Engineer: The target is a bacterial phosphoribosyltransferase domain-containing protein, and the binder is a 75-residue minibinder.

The target sequence is MDNLPRPTVRIVSFVNYPTRPPWRKGDLDAIKFVRTVKGRSLGECARPRQLGKLCGLDTKNGGQALEWFARLAALVLSKLRRPLVLVPIPSSDCRIESHMAPHTLRLAQAVATHMKNAVVSDVLRWKQPMRPTHEGGTRDARKLYDELVLIGDLPERTVILIDDVFTTGGHILAAAAKISTAGGHCCDALCVARTVWRPQESRFSITQEMVSHVLTQFPRCPPFENRDGWGSHDF

The binder starts as SRSTSSISFDLDGNTLTVTVTVGGKKVKRKYDVSDYIDDDDDDEDDNDFILKDIIIFFSLIALTLFSSLNFLELS

Predicted structure:
């Protein structure tokens, strides 16, 4: 218990994702990109009027946005110059016996097609139904670690975790710890976007953050957790 | 350490501003990127951010990554 691995993970994201109103004009571009890459409609969004143009996006544009994310991600990962295995973070509804693949699998697969020496292993699942973070689900990396399971073997390669949006990194830390306990090497993650609580100077920013176990001291009430309609599209 | 590093991109007309932030210190560079931007009639509706424009913007980001700092090269 006290010997649980406490990894430090380098998390790279490509978009500052503002999940709370009021939105500036440029913020809608970031929201549009993130939702397009995820391949999800805004039709169930809690803010339809300000996002009416975003709800005009359809799946025909999703392939191109996904492709550009995948090319940028592959470029960033090429700097590691080693064999990689890309492991998607399961969405909250991806349980051990789920027949549906996580959306992050599409992200990982797209990235791998642009890399000569990367494979994808979809081997993480939840033991039980998880409440999405935007609906009050836990961000505590220790609790997430206890619920996360490896359902298959990993090749002997450096593991890169793939996620769509991260807020505090609890899911990523839990996954990295689970992989380390299984004897794997996981110090890096790539995400499409990072949730931001305040206006950012740039909406498109390749940001590298080092995230560690000290996240067990997360703020008790992150801005997006209670009222973020965007999180309602997480799976 | 808990430092955050970033490469931020802001396109204004034909000028791409790239801001590199390391350890709280910022360095900015501006690039003329007119060769990569369509000169078609501008859409006056800024709310209609089309996927093509997103792809052009991320192409410009990829270009600057090839020509600028090795942001993630710690092994």

Where does it sit?

Analyst: Its first strand pairs with the target's backbone from Phe204 to Gln208. Its helix lies against target Trp68, and the following loop reaches target Val12 and Val76. Every structure and binding outcome here is computed, not measured.

Engineer: The first trial changes serine 5 to lysine and serine 8 to glycine in that strand. Ser5 shares a backbone hydrogen bond with target Gln208, and Ser8 hydrogen-bonds to target Ser205. What happens?

Analyst: Predicted binding is greatly improved, making this the baseline. Lys5 keeps the backbone bond, while Gly8 only grazes the target. Removing a side chain may let the strands settle together, but neither substitution is isolated.

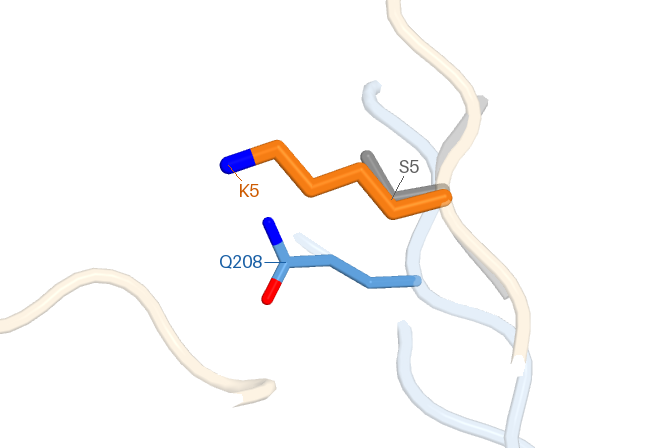
Serine 5 to lysine near target Gln208, with the old side chain gray, the new one orange and target residues blue. Dashes in these pictures mark polar contacts in a single prediction; a bond that most other predictions lack is treated as absent in the text.

Engineer: What about aspartate 45 to glutamate and leucine 60 to glutamate, at helix positions without lasting target contact?

Analyst: That outperforms the baseline in silico, and both are carried forward. The binder repositions, with Glu60 against target Leu75 and binder Lys52 against target Phe33. Glu45 stays uninvolved, so the gain may reflect how the helix sits.

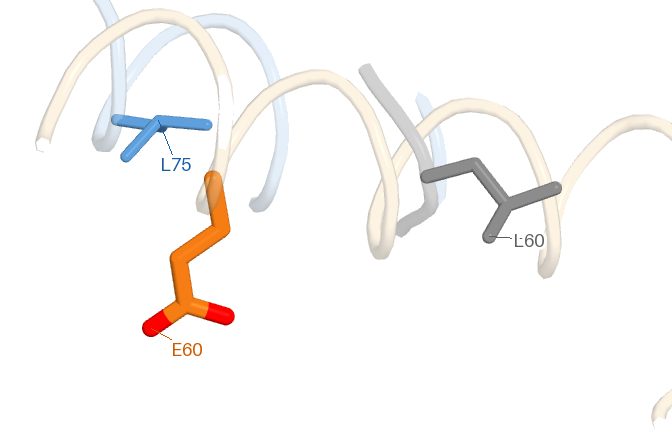
Leucine 60 to glutamate near target Leu75.

Engineer: Next are aspartate 48 to proline, serine 59 to lysine and asparagine 70 to serine. Helix residue Asp48 lies near the like-charged target Asp29, Ser59 skims target Leu75, and loop residue Asn70 rests on target Lys79.

Analyst: Predicted binding is reduced. Pro48 meets target Lys53 and Leu54, but the other two disengage as the binder moves. Proline may disturb the helix, offsetting any relief from repulsion.

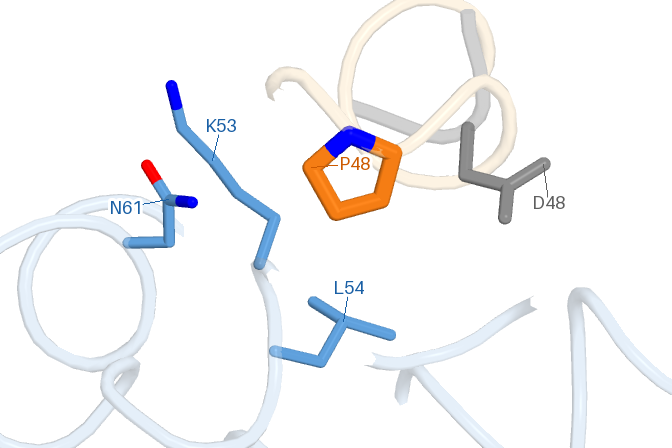
Aspartate 48 to proline, with target Lys53, Leu54 and Asn61.

Engineer: And isoleucine 55 to alanine, isoleucine 56 to methionine and phenylalanine 71 to leucine? Both helix isoleucines touch target Trp68, while Phe71, in the loop, contacts target Val12, Val76, Ile206 and Gln208.

Analyst: The variant underperforms in silico. Ala55 hardly reaches Trp68, and Met56 and Leu71 lose their partners. Weaker packing at two hydrophobic patches is the likely cost.

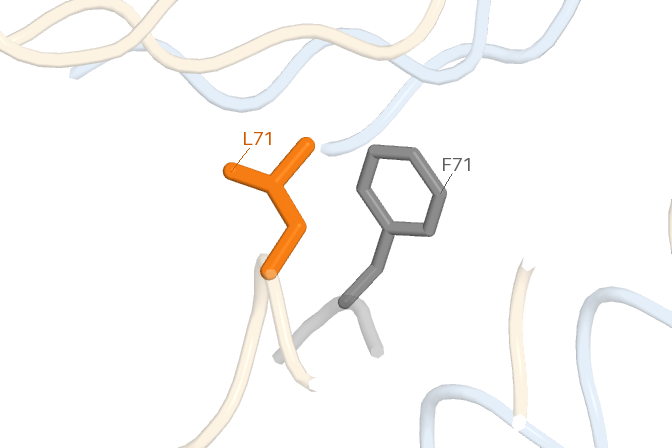
Phenylalanine 71 to leucine, with no target residue close enough to draw.

Engineer: Consider serine 6 to alanine and lysine 52 to glutamate. Ser6 touches target Thr207, and Lys52, in the helix, lies against target Phe33, Trp68 and Phe204.

Analyst: Predicted binding is sharply reduced. Ala6 keeps its contact, but Glu52 only brushes target Gln64 and Trp68. A shorter, negatively charged side chain probably suits that aromatic cluster poorly.

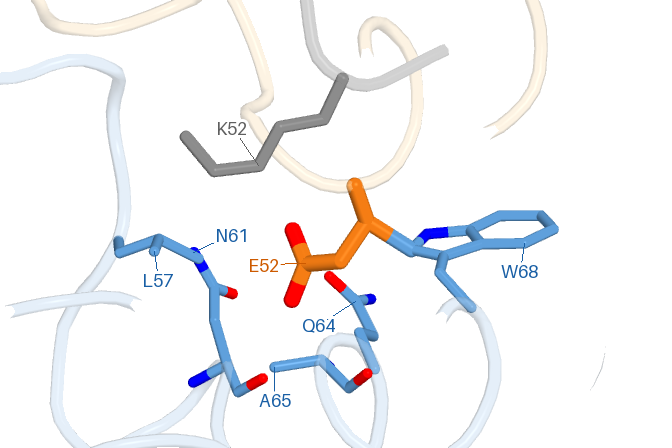
Lysine 52 to glutamate, with target residues including Gln64 and Trp68.

Engineer: How do lysine 5 to methionine, isoleucine 7 to leucine and isoleucine 56 to tryptophan fare? Lys5 bonds to target Gln208, Ile7 to target Ser205 and Ile206, and Ile56 touches target Trp68 and Arg71.

Analyst: They underperform badly in silico. The backbone bonds to Gln208 and Ile206 survive, but the Ser205 bond goes and Trp56 finds no stable partner. Its bulk may displace the helix.

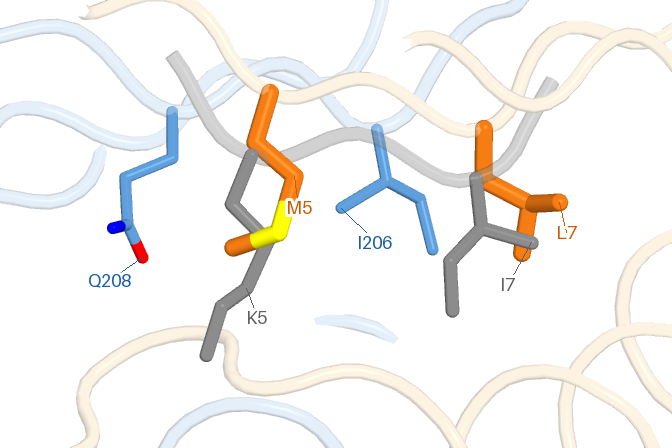
Isoleucine 7 to leucine and lysine 5 to methionine, with target Ile206 and Gln208.

Engineer: Now take leucine 63 to histidine and glutamate 73 to aspartate. Helix residue Leu63 rests on target Leu75, and Glu73, in the loop, bonds through its backbone to target Arg10.

Analyst: Here predicted binding is reduced, with both contacts fading. The more polar histidine is probably a poorer partner for leucine, though the loop substitution may contribute.

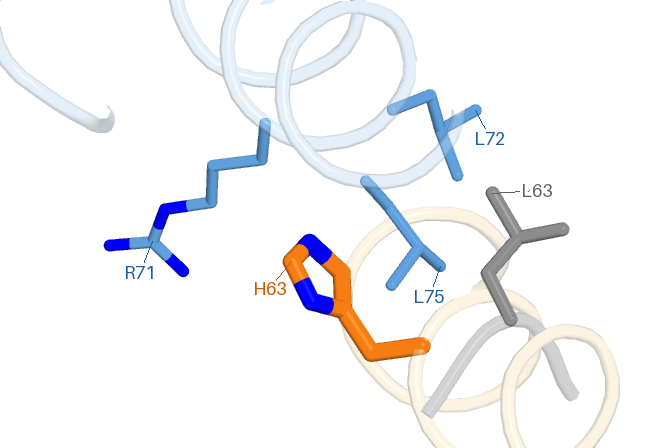
Leucine 63 to histidine, with target Arg71, Leu72 and Leu75.

Engineer: What of glycine 8 to tyrosine, isoleucine 55 to valine and leucine 72 to histidine? Gly8 grazes the target's strand, Ile55 contacts target Trp68 and Phe204, and loop residue Leu72 nestles among target Arg10, Val12, Leu80 and Asp188.

Analyst: Predicted binding is greatly reduced, and the binder cannot be placed reliably. Crowding at position 8 or lost hydrophobic packing is plausible, but there are no dependable contacts to check.

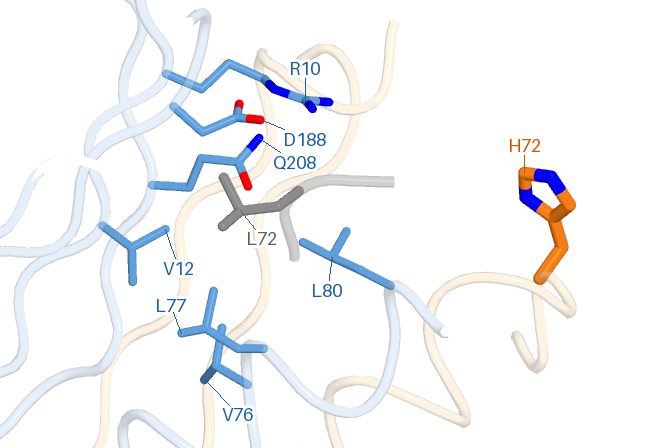
Leucine 72 to histidine, overlaid on the earlier pose, with target residues including Arg10, Val12 and Leu80.

Engineer: Another trial has phenylalanine 49 to tyrosine and lysine 52 to leucine. Helix residue Phe49 touches target Asn61 and Gln64, and Lys52 occupies the aromatic cluster.

Analyst: Predicted binding is essentially unchanged, so the baseline stays. Tyr49 adds hydrogen bonds to target Gly56 and Gln64 without evident benefit. Leu52 keeps all of lysine's contacts, suggesting that the hydrocarbon matters more than the positive charge.

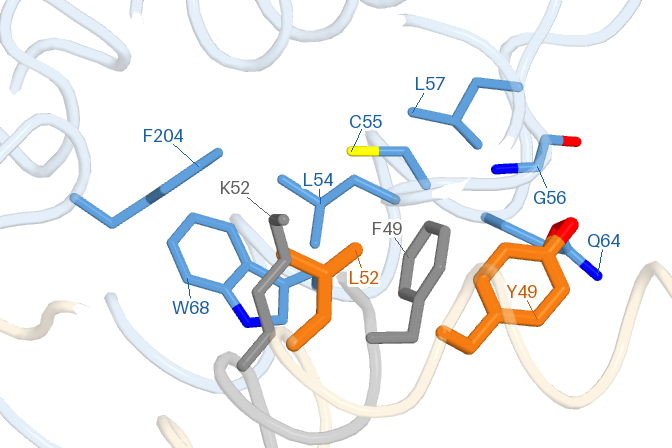
Phenylalanine 49 to tyrosine and lysine 52 to leucine, with target residues including Gly56, Gln64, Trp68 and Phe204.

Engineer: And phenylalanine 9 to leucine with phenylalanine 71 to serine? Phe9 pairs with target Phe204 and touches Ile206, which Phe71 also contacts.

Analyst: In silico, that underperforms by a wide margin. Leu9 retains the backbone bond but loses Ile206, and Ser71 disengages. Stripping both rings from that hydrophobic surface probably loosens the fit.

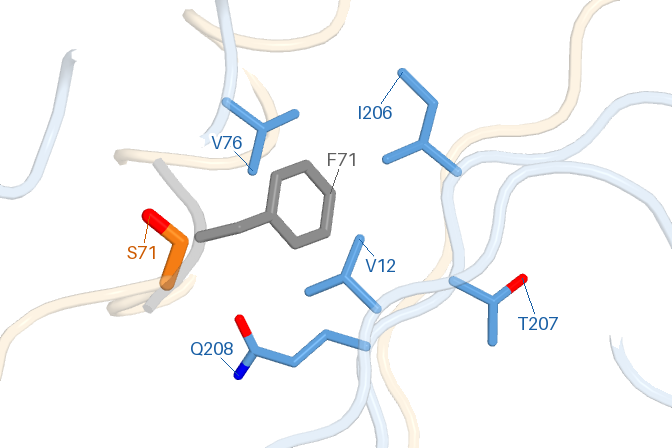
Phenylalanine 71 to serine, with target residues including Val12, Val76 and Ile206.

Engineer: Suppose we take lysine 5 to leucine, phenylalanine 49 to histidine and phenylalanine 71 to asparagine. Their main target partners are Gln208, Gln64 and the Val12 patch, respectively.

Analyst: Predicted binding is again much reduced. Leu5 keeps its backbone bond, His49 scarcely reaches Gln64, and Asn71 detaches. A small amide seems ill-suited to that nonpolar patch, though it isn't tested alone.

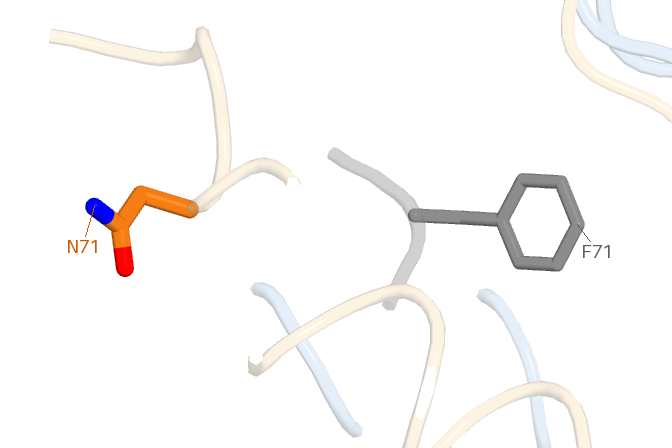
Phenylalanine 71 to asparagine, with no target residue within drawing range.

Engineer: What about lysine 28 to phenylalanine, phenylalanine 71 to serine and leucine 74 to phenylalanine? Lys28, in the third strand, forms a salt bridge with target Glu201, Phe71 fills its patch, and loop residue Leu74 touches target Arg82.

Analyst: This underperforms in silico. All three positions lose contact, and binder Leu72 lets go of target Arg10. Losing a charge pair and the loop's grip could each contribute.

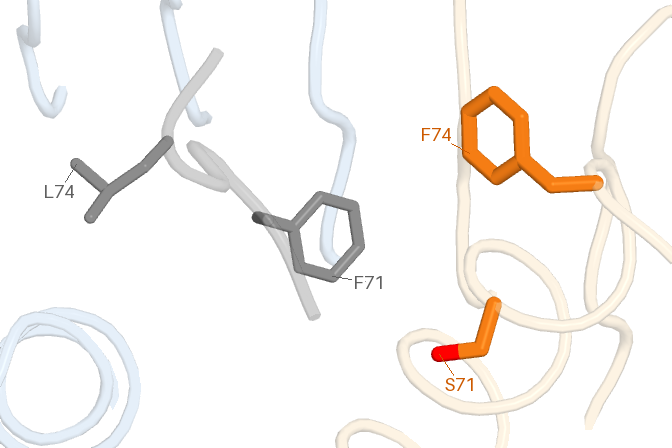
Phenylalanine 71 to serine and leucine 74 to phenylalanine, with no target residue near enough to show.

Engineer: Next come phenylalanine 9 to glutamate, glutamate 60 to asparagine and glutamate 73 to glutamine. The originals contact target Ile206, Leu75 and Arg10, respectively.

Analyst: Predicted binding is severely reduced, leaving no trustworthy placement. A charge beside hydrophobic Ile206 is a reasonable suspect, but only a guess.

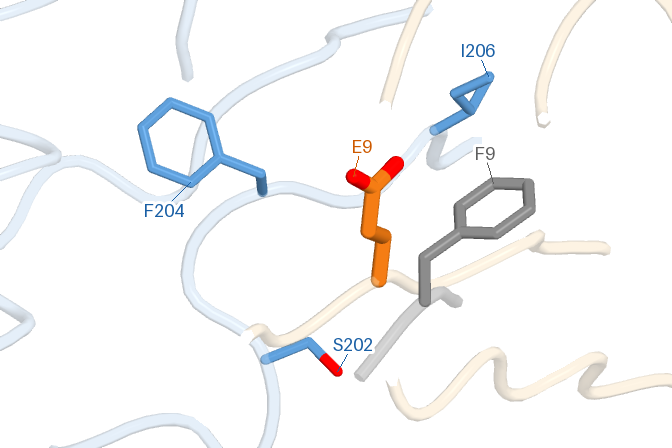
Phenylalanine 9 to glutamate, with target Ser202, Phe204 and Ile206.

Engineer: And glycine 8 to alanine with phenylalanine 49 to tyrosine? Gly8 sits lightly by target Ser205, and Phe49 against target Asn61 and Gln64.

Analyst: The pair underperforms heavily in silico. Ala8 presses against Ser205, binder Ile7 loses its bond there, and Tyr49 makes only glancing contact. Since tyrosine was tolerated alongside Leu52, the added methyl is the likelier cause.

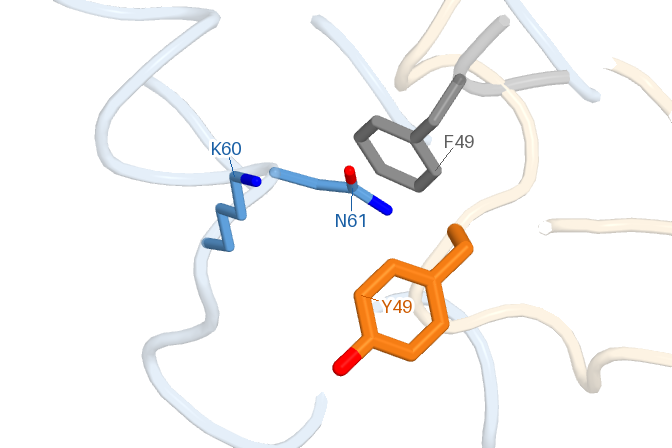
Phenylalanine 49 to tyrosine, with target Lys60 and Asn61.

Engineer: How about lysine 26 to arginine, aspartate 53 to glutamate and glutamate 73 to alanine? Lys26, in the third strand, pairs with target Glu201, helix residue Asp53 has no regular partner, and Glu73's backbone bonds to target Arg10.

Analyst: Predicted binding is improved, and all three enter the baseline. Arg26 and Ala73 preserve those interactions, while Glu53 forms a salt bridge with target Arg71, plausibly through its longer reach. Binder Leu63 and Thr64 also engage target Lys79, so the credit can't be assigned.

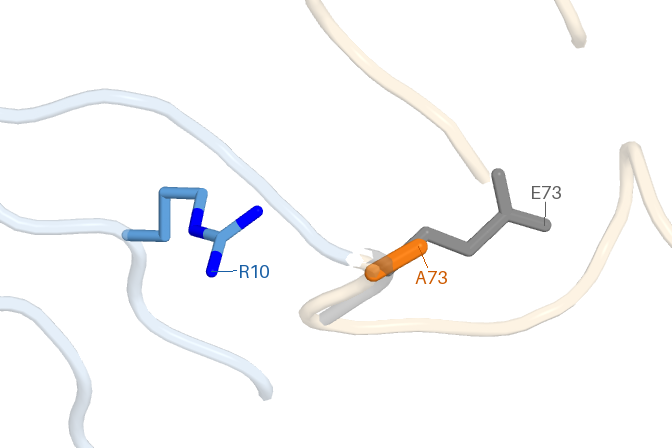
Glutamate 73 to alanine beside target Arg10.

Engineer: Then threonine 4 to asparagine and phenylalanine 71 to valine? Thr4, just before the first strand, skims target Glu209, while Phe71 spans target Val12, Val76, Ile206 and Gln208.

Analyst: That underperforms the baseline in silico. Asn4 remains peripheral, and Val71 holds the two valines but misses Ile206 and Gln208. It is hydrophobic but probably too small.

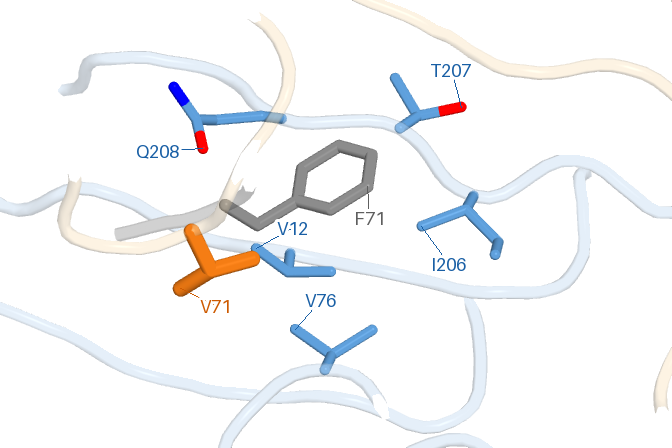
Phenylalanine 71 to valine, with target residues including Val12, Val76, Ile206 and Gln208.

Engineer: Which design comes out best?

Analyst: The one carrying Lys5, Gly8, Arg26, Glu45, Glu53, Glu60 and Ala73, whose predicted binding is greatly improved over the start.

Its sequence is SRSTKSIGFDLDGNTLTVTVTVGGKRVKRKYDVSDYIDDDDDDEEDNDFILKEIIIFFSEIALTLFSSLNFLALS

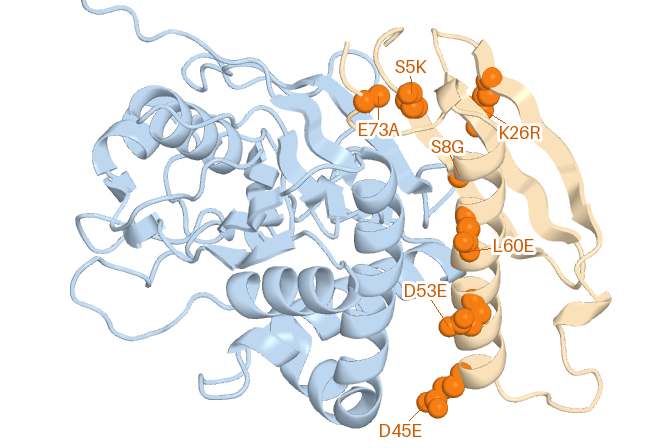
The final complex, with the target pale blue, the binder pale orange and side chains that differ from the start as orange spheres.

Engineer: So what does this target want from a binder?

Analyst: The predictions favor backbone pairing from binder positions 5, 7 and 9 to target Phe204 through Gln208, with glycine at 8 and phenylalanine at 9. In the helix, they favor lysine or leucine at 52 and isoleucines at 55 and 56 around target Trp68, plus Leu63 against target Leu75. In the loop, they favor Phe71 and Leu72 over the target's Val12 patch, while position 73 appears to work through its backbone. Around these, basic residues at 26 and 28 complement target Glu201, and Glu53 complements target Arg71.

Although substitutions always come in groups, the predictions argue against a side chain at 8, a negative charge at 9 or 52, tryptophan at 56, and anything smaller or more polar than phenylalanine at 71.